# A helical minibinder against a Pseudomonadaceae dehydrogenase

A phenylalanine on one helix of this dehydrogenase from Pseudomonadaceae meets four side chains of the starting binder at once. Around it lies a largely hydrophobic surface with polar and acidic residues at its margins. The binder, 81 residues long, makes most of its contacts through its third helix. All structures and binding outcomes here come from computation, not measurement.

Target sequence: MLITSMEQAQSLLHQMRALLVAVTEAEQIPQESHQYFLERFDELLQDPSERHSGQEIVGQMFMRYPQIAHLIPRELLWFFGGDCLHFMPDAEIERFQNLEDQSIRCGIKRMK

Starting binder: NEEEEEESEEEAEEELEELEKALEKLAKDIEKMSKKEALEIANRMLARLAKVEEKVKSPENHRKLIRLQFGLLYLMNKAMN

Structure prediction before any mutation:
Amino acid sequence: MLITSMEQAQSLLHQMRALLVAVTEAEQIPQESHQYFLERFDELLQDPSERHSGQEIVGQMFMRYPQIAHLIPRELLWFFGGDCLHFMPDAEIERFQNLEDQSIRCGIKRMK
Amino acid sequence: NEEEEEESEEEAEEELEELEKALEKLAKDIEKMSKKEALEIANRMLARLAKVEEKVKSPENHRKLIRLQFGLLYLMNKAMN
């Protein structure tokens, strides 16, 4: 279970890194910003379980390049979101809990 | 300078509270809105977050800022998809 969560986090972070490369090649992000965020994502890959760092880095990228918001995988947002998503509607919380119930019961506030 | 910094931090805290209320309202209403309406509200909040970020110094307000930034990202992602 923990290994599965770690593999999911690394896979999602690699997807985000690949996305960053693609948007830079399309000249939507300057090379200097590209280098900065690559280094930040490489730091996350060394410790994907540090959710506060992930929240901060992903949020910084969003604030600087809000046009990429639709490209970020929803699962990555749920993985790092934790307490940041406390205000979600009950229907969205149920949707997240149902996805988690196949391995562990989970919501914004974990019950199991 | 210290007094000006404290007043700026108090302004930041008040704006963060207002943004929190706005985010909660957006989260409740987003499925009843058109994509255009949701994105217009979210973009205005984005601009407010960028301005308040310049005033945030305390660790407590910084955490509020991160939560709001991430929460707004989630809602924009939802509205765009």

Each mutant is made from the current lead, initially the starting binder, and compared with it. An edit is carried forward only if it improves predicted binding.

## The central helix and its flank

Binder F70, on helix 3, nestles among target Q55, V58, L77, F80, G81, C84 and L85. The edit F70E puts a carboxylate in place of its ring. The predicted effect on affinity is severely detrimental. The mutant cannot be placed on the target with confidence, so its contacts are unknown. Burying a charge in this mostly nonpolar pocket probably costs too much in lost hydration.

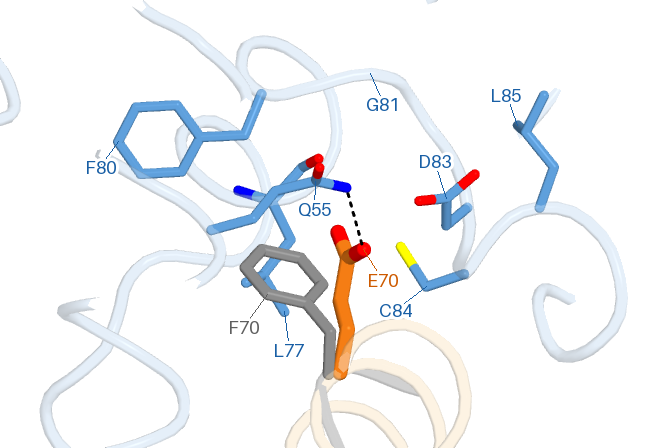
F70E, with the old side chain in gray, the new one in orange and target residues, including Q55, L77, F80 and C84, in blue. The close-ups each come from a single predicted structure, whose polar contacts are dashed; a bond that most other predictions lack is treated as absent in the text.

N77R replaces a binder amide that hydrogen-bonds to target R74 and the backbone of A69 and I72, while resting against L77. Taken alone, this mutant is predicted to bind far less tightly than the current lead. The arginine keeps only the I72 hydrogen bond and brings its positive charge close to target R74. Elsewhere, binder R63 and N81 lose polar links. Repulsion and a disrupted hydrogen-bond network are the likely causes.

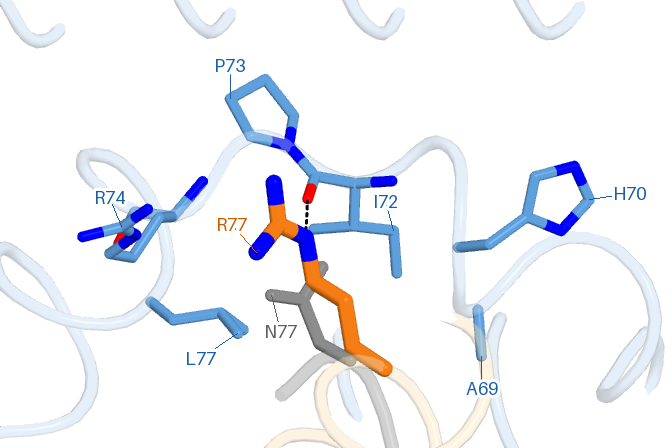
N77R beside target A69, H70, I72, R74 and L77.

On helix 1, binder L23 leans on target F87. Incorporating L23P is expected to reduce affinity. Proline still reaches F87, although binder F70 loses touch with target L85. The cost may lie in the backbone, since proline lacks the amide hydrogen that helical bonding needs.

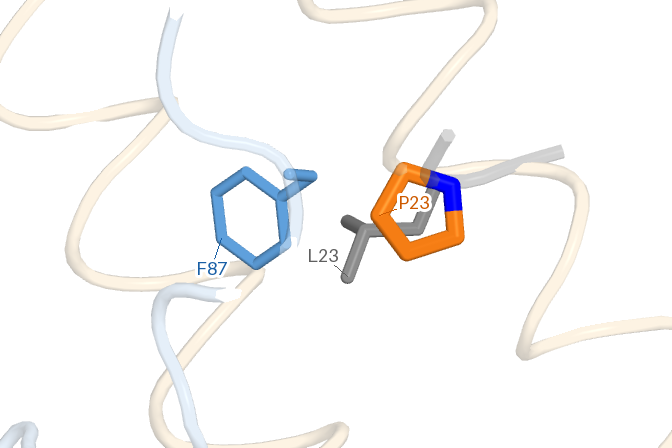
L23P beside target F87.

F70M exchanges the ring in the pocket around target V58, L77 and F80 for a flexible thioether. When it is introduced into the current lead, predicted binding holds steady. Methionine touches only target V58 and F80, and binder Q69 gains contact with target G59, while binder R67 and Y74 lose some contacts. Set beside F70E, this suggests that nonpolar character matters more here than aromaticity.

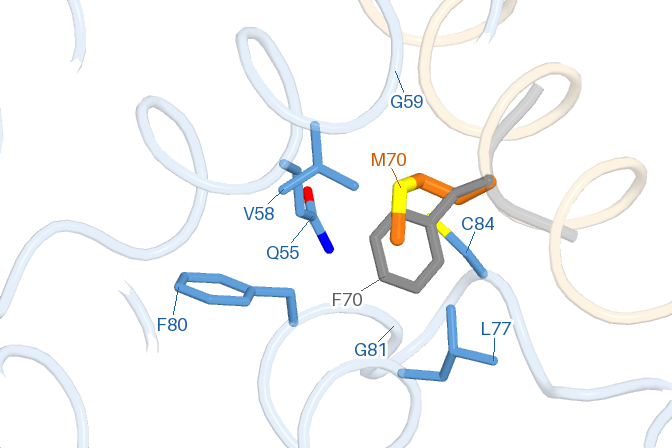
F70M among target Q55, V58, L77, F80 and C84.

## The polar margin and helix 2

Binder R67, on helix 3, forms a salt bridge with D83 and touches C84, both in a target loop. If R67K is introduced, the computed verdict is improvement, and this mutant becomes the current lead. Lysine makes the same contacts, so they do not explain the gain.

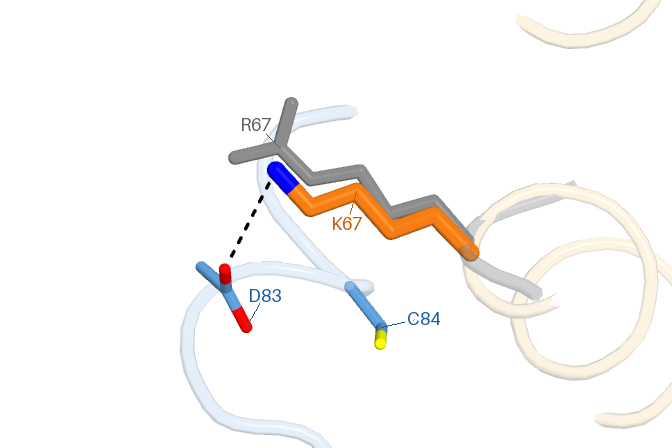
R67K beside target D83 and C84.

L46K alters a helix 2 leucine that lies across target F62, M63 and P66. No appreciable effect on affinity is expected. Lysine gives up F62 but still meets M63 and P66, and it hydrogen-bonds to the M63 backbone. Its hydrocarbon stem and new bond plausibly make up for the lost packing.

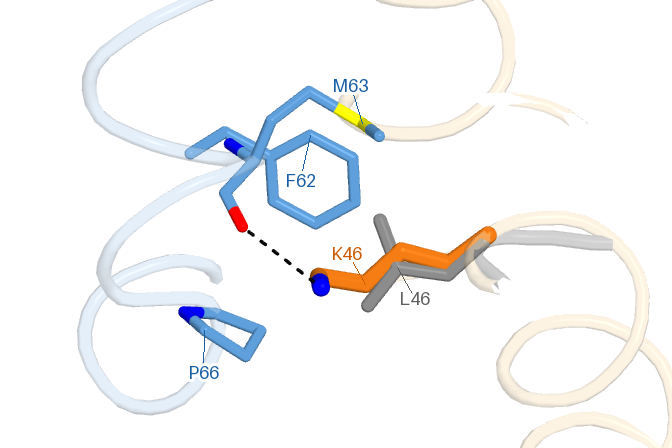
L46K near target F62, M63 and P66, with the old binder laid onto the new pose.

In the current lead, R63 on helix 3 hydrogen-bonds to target H52 and Q55 and pairs with D83. The R63F mutant is predicted to bind less tightly. Phenylalanine only grazes H52, and the likely trouble is that its ring replaces neither the charge nor the hydrogen-bond donors of arginine.

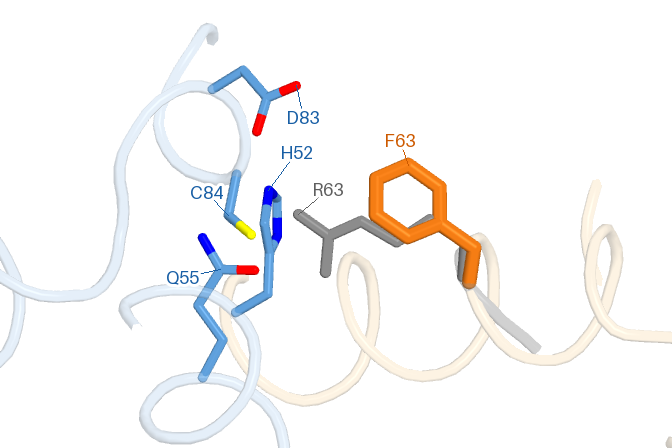
R63F near target H52, Q55, D83 and C84.

Binder L49, on helix 2, rests against target M63. Incorporating L49A lowers the modelled affinity. Alanine scarcely reaches the methionine, which suggests that this small hydrophobic contact needs a longer side chain.

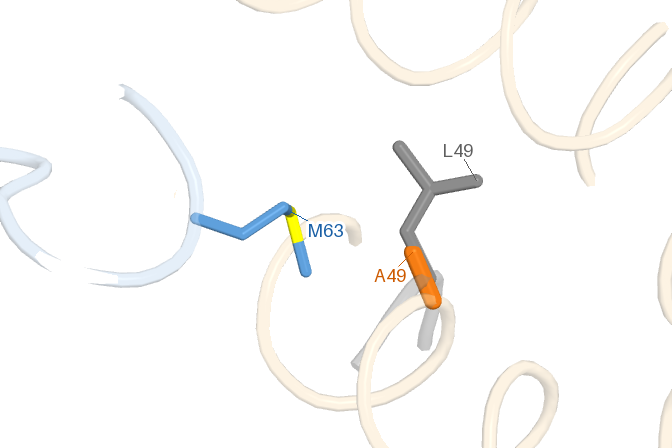
L49A beside target M63.

## Along the face of helix 3

Binder Y74 lies against target L77, L85, M88, E92 and F96 and hydrogen-bonds to E92. When Y74Q is introduced, predicted binding stays about the same. Glutamine makes only a backbone hydrogen bond to target R74. Binder K67 also loses its salt bridge, and F70 its contact with target L85. Tyrosine may therefore contribute less than its broad footprint implies.

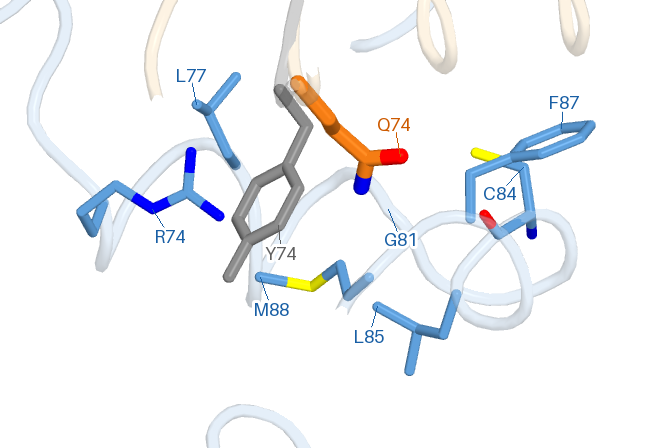
Y74Q among target R74, L77, L85, F87 and M88.

R63H puts an imidazole in place of the binder arginine that links target H52, Q55 and D83. The computed verdict for binding is impairment. Histidine only brushes H52, and binder F70 parts from target L85. Like phenylalanine, it probably lacks the reach and steady positive charge to span these partners.

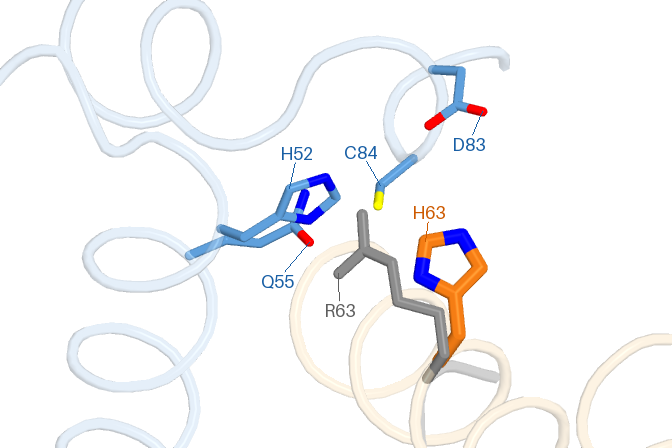
R63H near target H52, Q55, D83 and C84.

Y74I substitutes a branched aliphatic side chain for the tyrosine that stretches from target L77 to E92 and F96. The expected effect on affinity is beneficial, and the edit joins R67K in the current lead. Isoleucine fits against target L77, C84, F87 and M88 and makes a backbone hydrogen bond to R74. Binder K78 trades its salt bridge with target E92 for contact with P89, and binder M80 reaches target A69. Glutamine makes the same backbone bond without a gain, so compact nonpolar packing is the likelier source of the benefit.

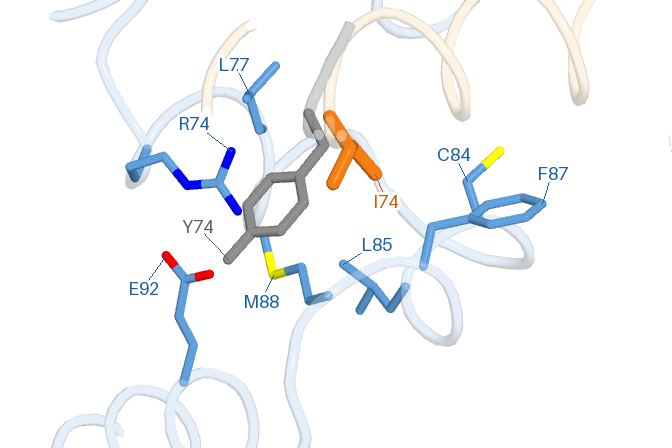
Y74I among target R74, L77, C84, F87 and M88.

## Toward the ends of helix 3

Binder A79, near the C-terminus, has no lasting contact with the target. Taken alone, A79P is predicted to weaken binding. Proline makes no steady contact either, but binder M80 leaves target A69, binder N81 loses its hydrogen bond to the target H70 backbone, and binder R63 loses its salt bridge. A distorted helix end could account for the changes nearby.

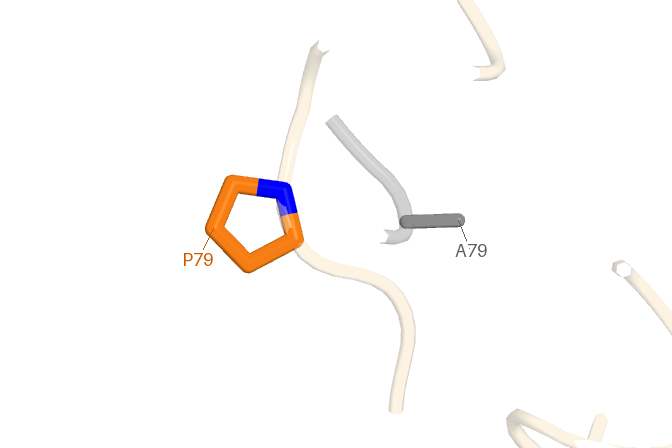
A79P, with no target residue close enough to be drawn.

Binder M76 sits against target F62. Incorporating M76Y is not expected to alter affinity. Tyrosine keeps F62 and adds target A69, so the position seems to have room for a ring without rewarding it.

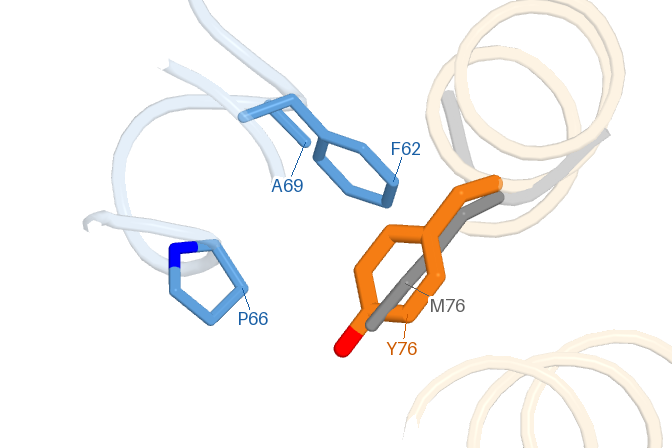
M76Y near target F62, P66 and A69.

Early in helix 3, binder H62 hydrogen-bonds to target E56. When H62Q is introduced, modelled binding holds steady. Glutamine finds no stable partner, and neighboring binder R63 loses its packing against target H52, its hydrogen bond to Q55 and its salt bridge with D83. The E56 bond appears dispensable, and lost polar contacts may not wholly explain the two R63 mutants.

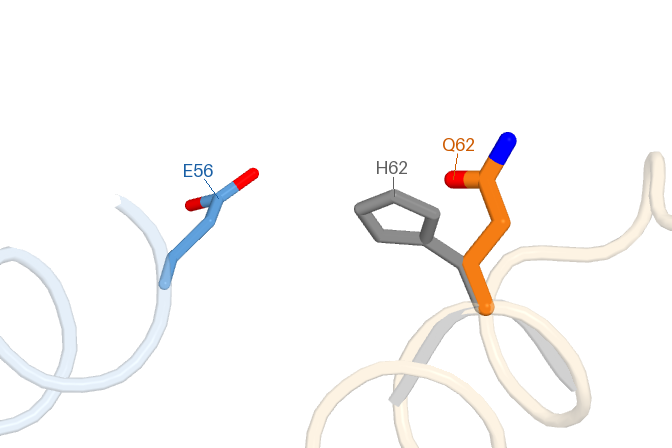
H62Q beside target E56.

One turn along, binder I66 touches target E56. If I66R is introduced, the predicted verdict is improvement, and the mutant becomes the current lead. Arginine lies along target E56 and Q60 and hydrogen-bonds to Q60. Binder M76 gains target A69, while binder H62 loses its bond to E56. A long hydrogen-bond donor probably suits this polar patch better than isoleucine does, although no salt bridge with E56 appears.

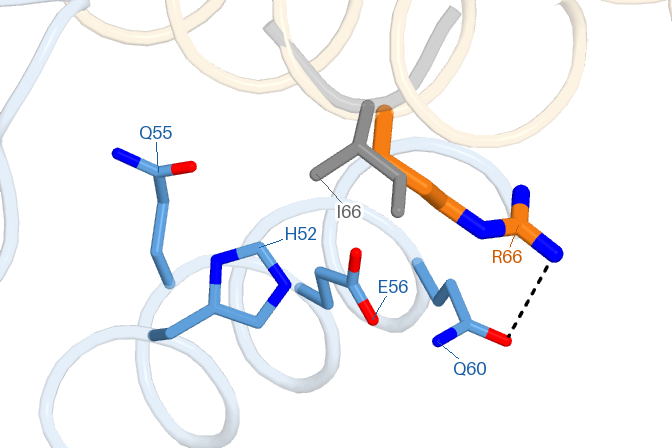
I66R near target H52, Q55, E56 and Q60.

On this lead, A79P again replaces an alanine with no steady target partner. The predicted effect on affinity is detrimental. Binder E24 gains a hydrogen bond to target H86, but binder M76 and M80 lose target A69, and binder K78 loses target P89. In both backgrounds, proline seems to act by disturbing the helix that positions its neighbors.

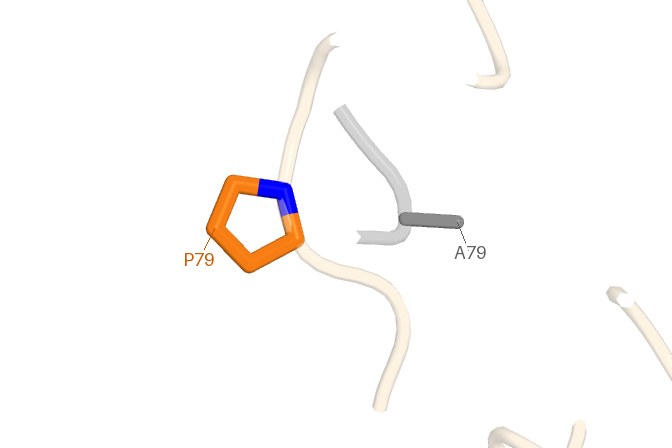
A79P in the binder carrying R66, with no target residue near enough to show.

## The interface as a whole

The best design carries I66R, R67K and Y74I. It is predicted to bind far better than the starting binder, and its interface is modelled with confidence.

Final binder: NEEEEEESEEEAEEELEELEKALEKLAKDIEKMSKKEALEIANRMLARLAKVEEKVKSPENHRKLRKLQFGLLILMNKAMN

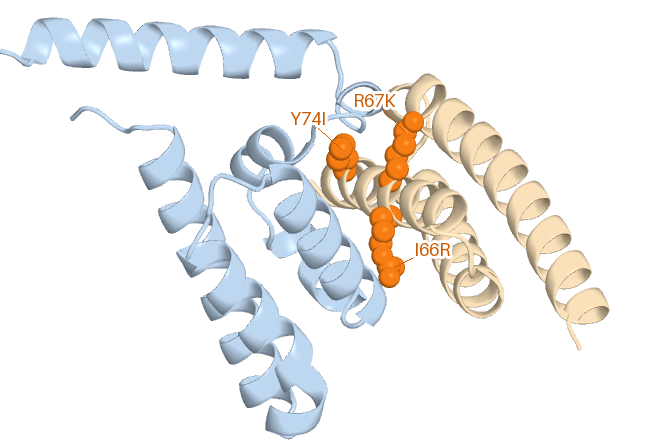
The final complex, with the target in pale blue, the binder in pale orange and side chains that differ from the start as orange spheres.

The predictions favor a nonpolar face on helix 3, with phenylalanine or methionine at binder position 70 and a compact isoleucine at 74. Binder L72, L73 and L75 complete this face, though no mutant tests them. On helix 2, position 49 does better with leucine than with alanine against target M63.

Around that core, the predictions favor asparagine at binder position 77 to meet the target backbone, arginine at 66 beside target E56 and Q60, and lysine at 67 beside target D83. Arginine is preferred to either ring tried at binder position 63, even though it has no steady contact in the final model. Binder positions 46, 62 and 76 each tolerate the one alternative tried. The changes to avoid are a negative charge at 70, arginine at 77 next to target R74, and proline at helical positions 23 and 79, whether or not the residue itself touches the target.